Researcher: The target is Fur-regulated basic protein FbpA: MSEEQATKEVKAALRRFSRHELEITAEQYIRYEELKGKLVKISESDIKLMTDNQLRKFIYERDFPDEKWIR

The starting nanobody, numbered sequentially like the target, is: EVQLVESGGGLVQPGGSLRLSCAASGFTFYRHMTIGWVRRAPGKGEELVARITVGDGDTYYADSVKGRFTISADISKNTAYLQMNSLRVEDTAVYYCARSLFIFIIISGFDIWGQGTLVTVSS

Computed backbone of the complex, before any changes:
Amino acid sequence: MSEEQATKEVKAALRRFSRHELEITAEQYIRYEELKGKLVKISESDIKLMTDNQLRKFIYERDFPDEKWIR
Amino acid sequence: EVQLVESGGGLVQPGGSLRLSCAASGFTFYRHMTIGWVRRAPGKGEELVARITVGDGDTYYADSVKGRFTISADISKNTAYLQMNSLRVEDTAVYYCARSLFIFIIISGFDIWGQGTLVTVSS
Repeated sequence: MSEEQATKEVKAALRRFSRHELEITAEQYIRYEELKGKLVKISESDIKLMTDNQLRKFIYERDFPDEKWIR
Repeated sequence: EVQLVESGGGLVQPGGSLRLSCAASGFTFYRHMTIGWVRRAPGKGEELVARITVGDGDTYYADSVKGRFTISADISKNTAYLQMNSLRVEDTAVYYCARSLFIFIIISGFDIWGQGTLVTVSS
């Protein structure tokens, strides 16, 4: 499966995620980076203040750092 | 159809080793995918044993198996593995492999599951 096909699957999944799923996934990405010793500037309380699309962008651009999330 | 198929289970004595395989069909491994092993033992429920993020090779292990089990993935063979060393009777369980499109630390994040392979550790 090509990277282009993989990005399509991930984008589709993020667009289908409920608010709850977006929050849980973003929290897991924060925890993952903290476990690897990285400084994460977004807290779990910050997640509550982000829009669904901001959460999708946060998750997507961590999986694909050379790409930009476009609505 | 999209499938994960486990193999390599069986009967082994305490202190022995087994290598489980998880072959994917209908989709291919890619670097933003996570593969995990979950076991179900009678009376204990489900436990995430190990998971690997395919792209960067980052791993997680349950405390109960750290130092004894090793998870790996071979993208060219579309297969993940669980090497199980120094096996104990309490490792007896059905072992399932599972896939997530995302980084996950919890079992509810897996969307594709295999049928399971039985591992029995007994004298």

Modeller: Every structure and binding outcome here is computed, and none is measured.

Researcher: Is binding gained or reduced with Leu101 to Pro and Ile105 to Val, both in the binder's CDR3 loop?

Modeller: Reduced, in the prediction, so the starting design remains the template, the best design so far. Leu101 grazes the target's Glu9, Val10, Ala13 and Asp63. Ile105 rests against target Gln28 and Arg31, with a backbone hydrogen bond to Gln28. The candidate cannot be placed reliably. Proline may constrain the loop and valine offers less surface, but their effects cannot be separated.

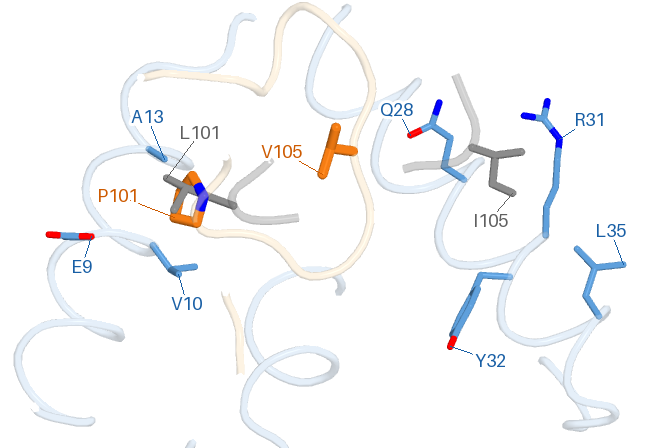
Leu101 to Pro and Ile105 to Val, with old side chains gray, new ones orange, and target residues including Glu9, Val10, Gln28 and Arg31 blue. These views use one predicted model apiece and draw its polar contacts as dashes; the discussion ignores those that don't recur across predictions.

Researcher: Tell me whether Phe27 to Tyr, in CDR1, leaves binding better or worse than the template's.

Modeller: Neither; predicted binding looks about equal, and the template stays. Phe27 only brushes target Met1, and tyrosine makes no consistent contact, so the added hydroxyl probably has little to act on.

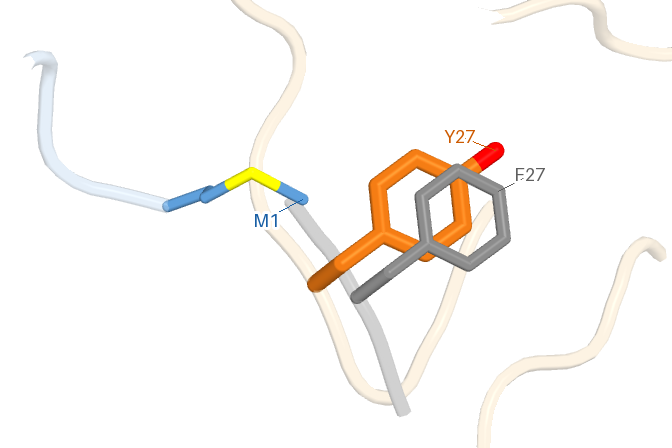
Phe27 to Tyr, shown with target Met1.

Researcher: Is binding better after Thr53 to Asp in CDR2, or not?

Modeller: Not. It's predicted to be worse, so threonine stays. Thr53 lightly touches target Tyr32, while the aspartate candidate has no dependable pose. A carboxylate may be costly to shield from water beside that ring.

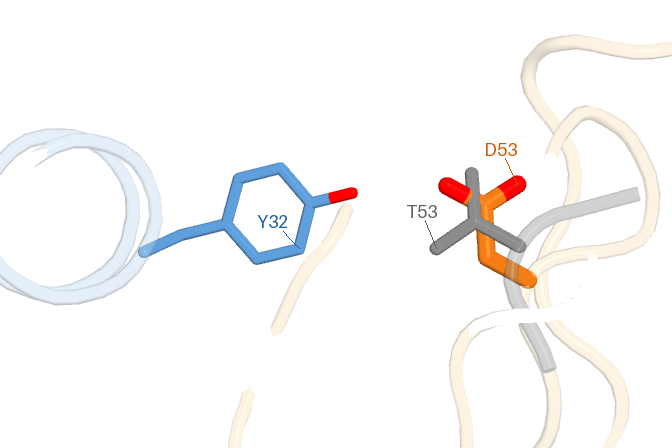
Thr53 to Asp, shown with target Tyr32.

Researcher: How does binding shift, if at all, with Phe104 to Met in CDR3?

Modeller: It shifts sharply upward in the model, and this candidate becomes the template. Phenylalanine only skims target Thr25 and Gln28, whereas methionine settles against Gln28. A flexible, unbranched chain probably fits this helix surface better than a rigid ring. The gain comes even though binder Tyr30 loses contact with target Met1.

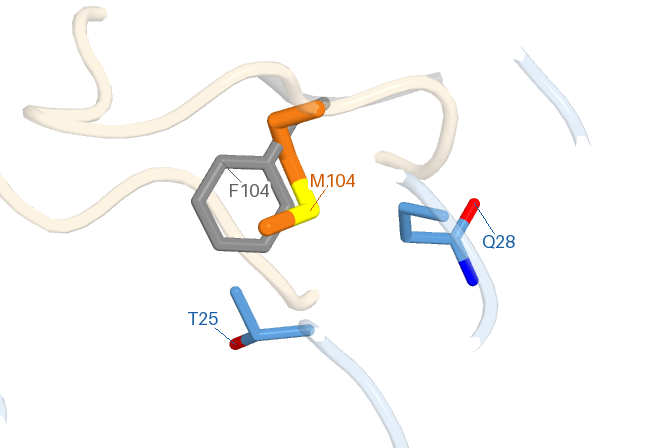
Phe104 to Met, shown with target Thr25 and Gln28.

Researcher: Explain whether Asp58 to Thr in CDR2, together with Ile103 to Lys in CDR3, gains or loses affinity.

Modeller: It gains predicted affinity, and both edits enter the template. Thr58 lies against target Tyr32, as aspartate does. Lys103 keeps isoleucine's contacts with target Tyr29 and Tyr32, including the backbone hydrogen bond to Tyr29, and adds a salt bridge to Asp63. Binder Tyr30 and Met33 also pick up contact with target Met1. Lysine plausibly helps by laying its hydrocarbon stem along the rings while its charged tip reaches the acid, though Thr58 may contribute too.

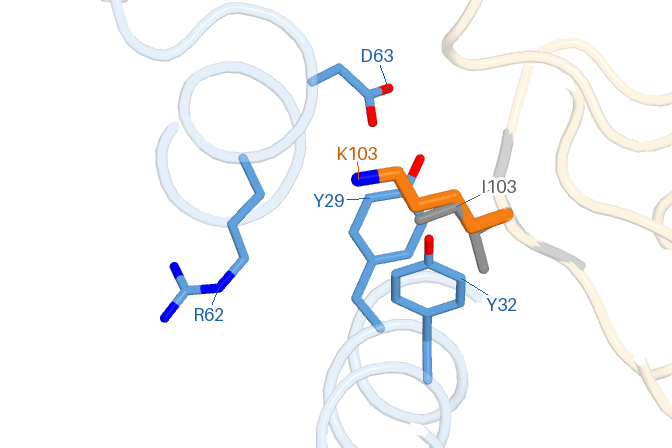
Ile103 to Lys, shown with target Tyr29, Tyr32, Arg62 and Asp63.

Researcher: In the model, does Leu101 to His tighten or loosen the complex?

Modeller: It loosens the modelled complex greatly, so leucine stays. In the template, Leu101 leans on target Glu9; with histidine, the binder's placement is uncertain. A polar ring may be a poor substitute for an aliphatic chain against this helix.

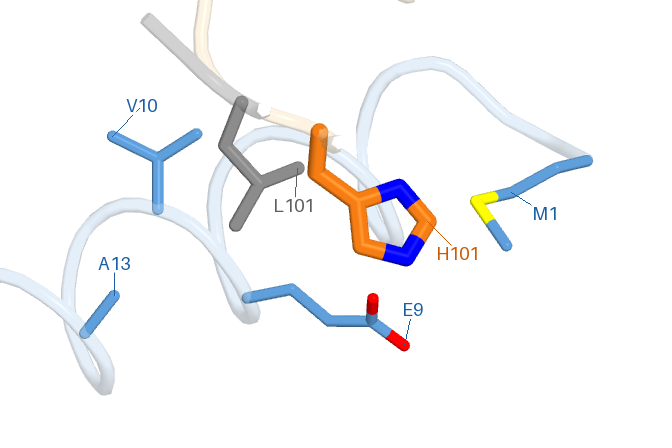
Leu101 to His, shown with target Met1, Glu9, Val10 and Ala13.

Researcher: Is binding gained or reduced with Thr58 to His in CDR2 and Phe102 to Ile in CDR3?

Modeller: Greatly reduced, by prediction, and neither edit is kept. Thr58 touches target Tyr32, while Phe102 sits in a largely hydrophobic pocket formed by the target's Val10, Ala13, Leu14, Phe17, Thr25, Tyr29 and Ile59. No trustworthy pose emerges. Removing the ring from that pocket is a likely cause, but this pair does not isolate it.

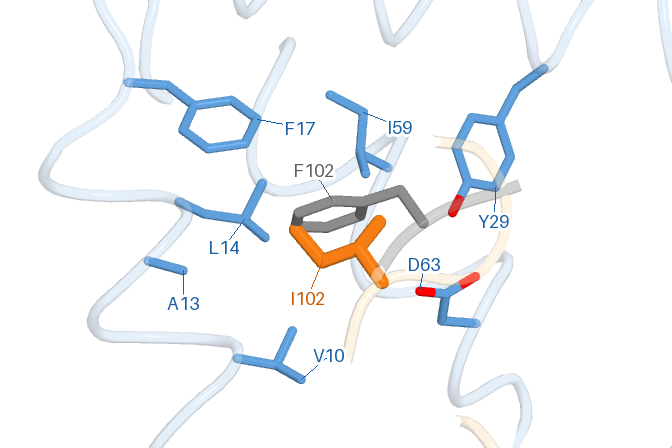
Phe102 to Ile, shown with target residues including Val10, Leu14, Phe17, Tyr29 and Ile59.

Researcher: Tell me whether Phe102 to Leu alone leaves binding better or worse.

Modeller: Far worse in the prediction, so phenylalanine stays. The template's well-filled pocket gives way to an uncertain pose. Leucine is also hydrophobic, which suggests that the pocket needs the ring's size and flat shape as well.

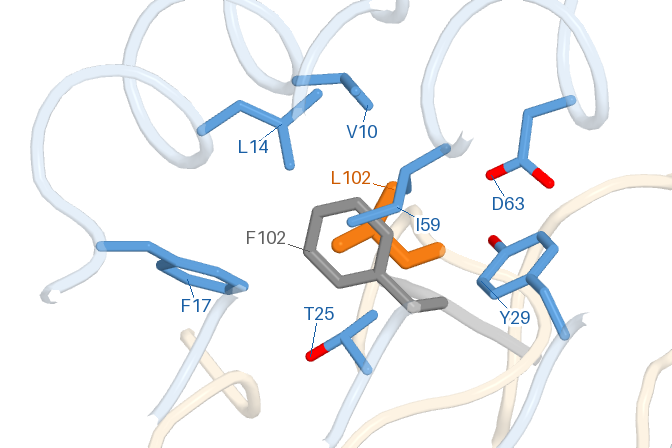
Phe102 to Leu, shown with target residues including Val10, Leu14, Phe17 and Tyr29.

Researcher: Is binding better after Met104 to Val, or not?

Modeller: Not. It's computed to be much worse, and methionine stays. In this template Met104 reaches target Thr25 and Gln28, but valine reaches only Gln28. Binder Tyr30 gains contact with target Phe64 but loses its hydrogen bond to Glu3, and binder Arg31 and Met33 part from target Phe64 and Met1, respectively. With phenylalanine also trailing methionine, the position seems to need both reach and flexibility.

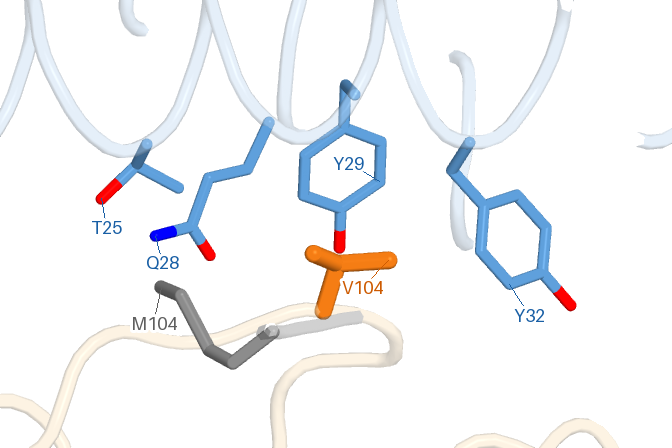
Met104 to Val, shown with target Thr25, Gln28, Tyr29 and Tyr32.

Researcher: How does binding shift, if at all, with Tyr30 to Lys in CDR1 and Arg51 to Gly in CDR2?

Modeller: It shifts steeply downward in the model, leaving the template as it is. Tyr30 covers target Met1, Glu3 and Ala6 and hydrogen-bonds to Glu3, while Arg51 just reaches target Tyr32 and Leu35. The candidate has no reliable placement. Lysine may fail to replace the ring's surface, or glycine may destabilize CDR2, or both.

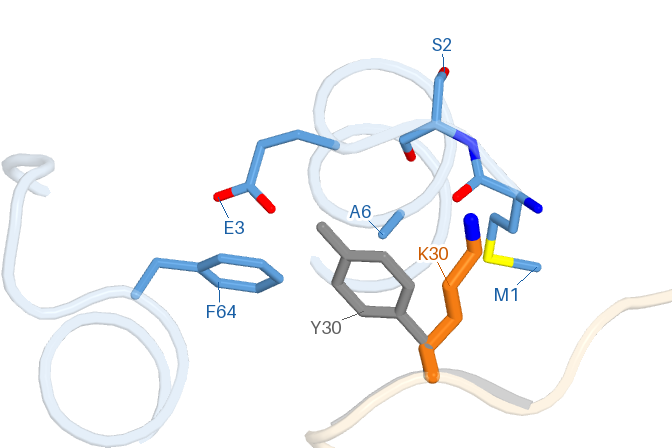
Tyr30 to Lys, overlaid on the template's pose, with target Met1, Ser2, Glu3, Ala6 and Phe64.

Researcher: Explain whether Leu101 to Ser gains or loses affinity compared with the template.

Modeller: It loses a great deal of predicted affinity and is set aside. Leucine lies against target Glu9, whereas the serine candidate's contacts cannot be assigned with confidence. A small polar residue fares poorly here, as the larger histidine does, so leucine's nonpolar bulk probably matters.

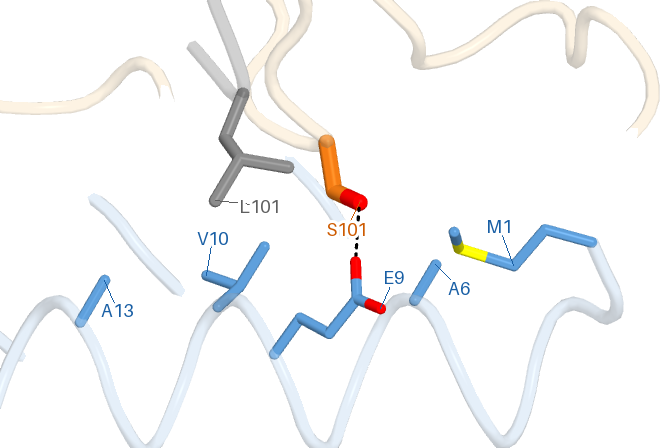
Leu101 to Ser, shown with target Met1, Ala6, Glu9, Val10 and Ala13.

Researcher: Do Lys103 to Ile and Ile106 to Arg, both in CDR3, tighten or loosen the modelled complex?

Modeller: They loosen it markedly in the prediction, and neither is carried forward. Ile103 keeps the backbone hydrogen bond and both tyrosine contacts but cannot form the salt bridge to target Asp63. Arg106 trades isoleucine's packing against target Ile24 and Gln28 for a backbone hydrogen bond to Gln28. CDR1 contacts change too, with binder Tyr30 losing its hydrogen bond to target Glu3. Either edit could account for the drop.

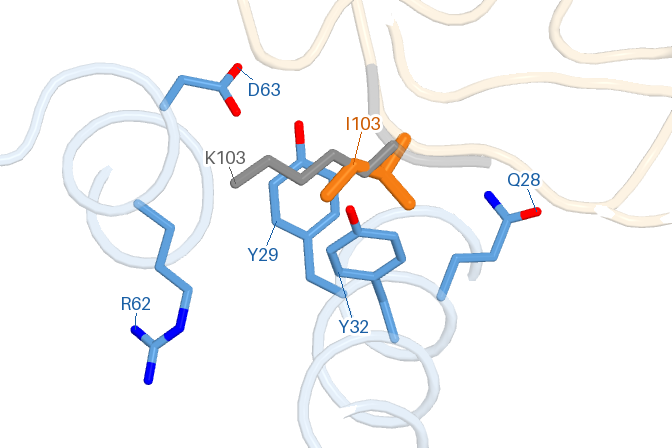
Lys103 to Ile, shown with target Gln28, Tyr29, Tyr32, Arg62 and Asp63.

Researcher: Is binding gained or reduced with Thr28 to Ser in CDR1 and Leu101 to Asp in CDR3?

Modeller: Heavily reduced, as computed, so the template stands. Thr28 has only a glancing contact with target Met1, while Leu101 sits against target Glu9. The new pose is uncertain. Aspartate is the likelier cause, since it removes nonpolar surface and would put one acid beside another, though a cost from serine cannot be excluded.

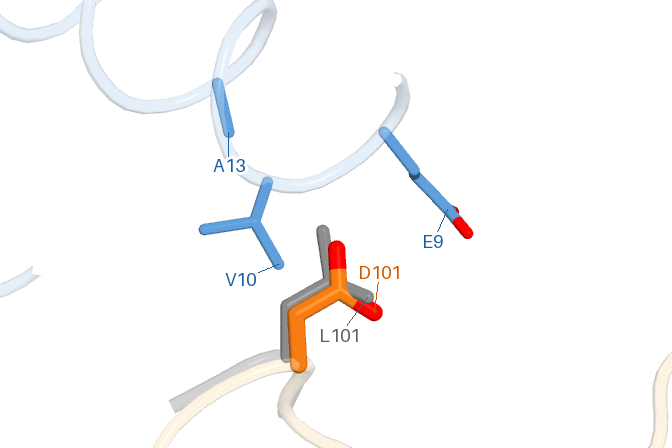
Leu101 to Asp, overlaid on the template's pose, with target Glu9, Val10 and Ala13.

Researcher: Tell me whether Lys103 to Pro leaves binding better or worse.

Modeller: Worse, by prediction, so lysine stays. Proline still touches target Tyr29 and Tyr32, but the salt bridge to Asp63 and the backbone hydrogen bond to Tyr29 disappear, consistent with its lacking both a charge and a backbone NH. CDR1 loses some contact with target Met1, while binder His32 gains hydrogen bonds to target Tyr29 and Asp63, which may soften the loss.

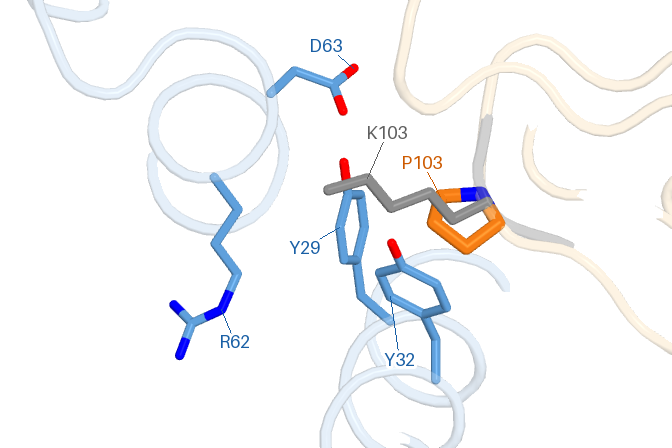
Lys103 to Pro, shown with target Tyr29, Tyr32, Arg62 and Asp63.

Researcher: Is binding better after Phe102 to Ala, or not?

Modeller: Not. It's predicted to be far worse, and the edit is dropped. Phenylalanine spans the pocket lined by target Val10, Leu14, Phe17 and Tyr29, while alanine yields no convincing pose. A lone methyl group would presumably leave most of that space empty.

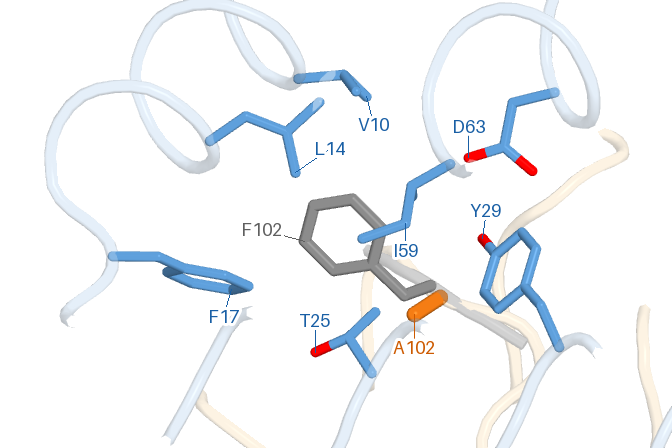
Phe102 to Ala, overlaid on the template's pose, with target residues including Val10, Leu14, Phe17 and Tyr29.

Researcher: How does binding shift, if at all, with Ile105 to His?

Modeller: It shifts far downward in the model, and the template is unchanged. Ile105 lies along target Gln28 and Arg31, its backbone hydrogen-bonded to Gln28; the histidine candidate cannot be positioned reliably. Those target residues have polar tips but hydrocarbon stems, which may suit an aliphatic partner better than a polar ring.

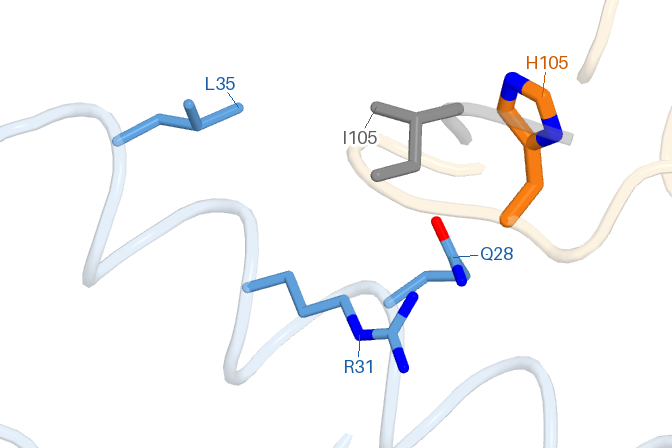
Ile105 to His, overlaid on the template's pose, with target Gln28, Arg31 and Leu35.

Researcher: Explain whether Lys103 to Gly gains or loses affinity.

Modeller: It loses predicted affinity by a wide margin, so lysine remains. The pose is unresolved, and glycine has no side chain to replace lysine's contacts with target Tyr29, Tyr32 and Asp63. It may also make the loop too mobile beside binder Phe102.

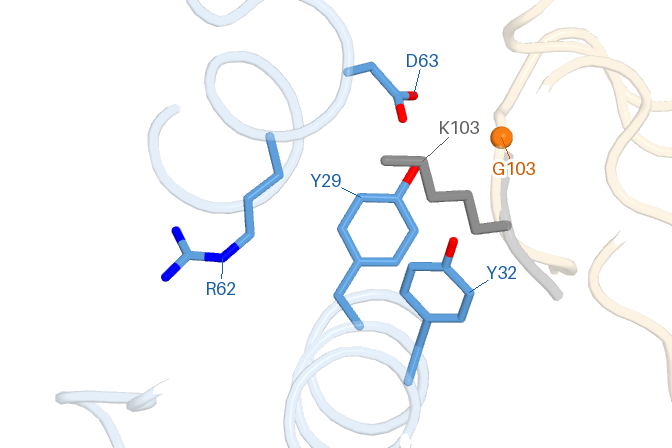
Lys103 to Gly, shown with target Tyr29, Tyr32, Arg62 and Asp63.

Researcher: In the model, does Lys103 to Tyr tighten or loosen the complex?

Modeller: It loosens the modelled complex greatly and is not kept. The new ring meets target Tyr29 and Tyr32, but without the backbone hydrogen bond or the salt bridge. Binder Met104 also parts from target Gln28, and binder Arg31 from target Phe64. Contact with the two tyrosines is apparently not enough.

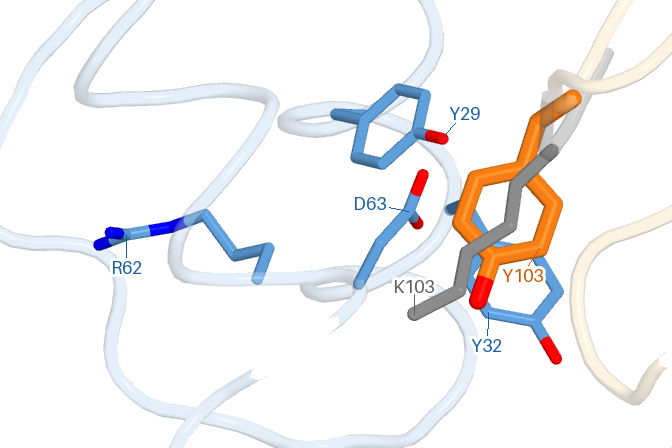
Lys103 to Tyr, shown with target Tyr29, Tyr32, Arg62 and Asp63.

Researcher: Is binding gained or reduced with Ile105 to Leu?

Modeller: Gained, in the prediction, and this candidate becomes the template. Leucine keeps the backbone hydrogen bond to target Gln28 and the contact with target Arg31, though it no longer packs against Gln28. Elsewhere, binder Thr53 gains a hydrogen bond to target Tyr32. Moving the side chain's branch away from the backbone may let the binder seat better, but the local contacts alone do not explain the gain.

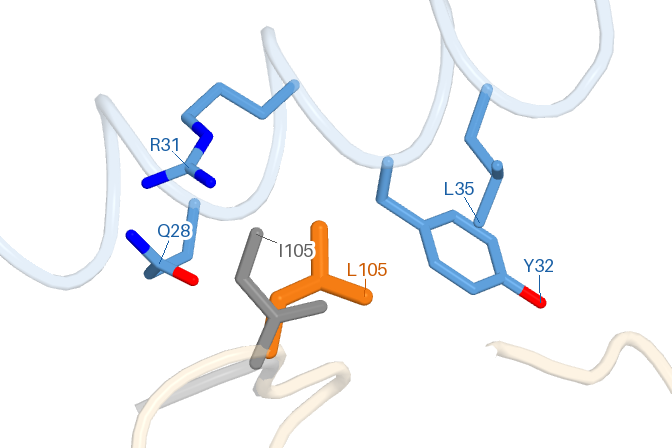
Ile105 to Leu, shown with target Gln28, Arg31, Tyr32 and Leu35.

Researcher: Which design is best overall?

Modeller: The one carrying Asp58 to Thr, Ile103 to Lys, Phe104 to Met and Ile105 to Leu. Its interface is modelled with confidence, and it is predicted to bind far better than the start: EVQLVESGGGLVQPGGSLRLSCAASGFTFYRHMTIGWVRRAPGKGEELVARITVGDGTTYYADSVKGRFTISADISKNTAYLQMNSLRVEDTAVYYCARSLFKMLIISGFDIWGQGTLVTVSS

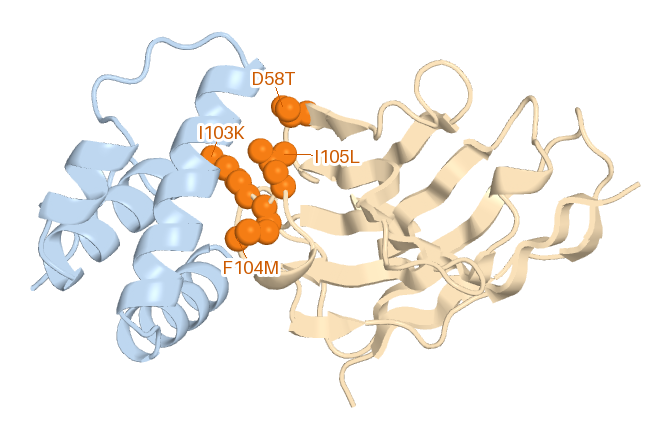
The whole final complex, with the target pale blue, the binder pale orange, and side chains that differ from the start as orange spheres.

Researcher: What does this target want from a binder?

Modeller: The predictions favor an interface centered on CDR3, with Phe102 filling the hydrophobic pocket around target Val10, Leu14, Phe17, Tyr29 and Ile59. They favor a nonpolar leucine at 101 against target Glu9, and a long, positive lysine at 103 that lies along target Tyr29 and Tyr32 and pairs with Asp63. Flexible methionine suits 104, against target Gln28, and leucine suits 105, against target Arg31. Backbone hydrogen bonds tie this loop to target Tyr29 and Gln28.

The other loops add support, though their preferences are less well isolated. Binder Tyr30 and Arg31 engage target Glu3. Binder Arg51, Thr53, Asp56 and Thr58 surround target Tyr32, with Asp56 also pairing with target Lys36.

The predictions disfavor smaller side chains at binder position 102, polar ones at 101, and proline, glycine or tyrosine at 103. They also weigh against valine or phenylalanine at 104, histidine at 105 and aspartate at 53.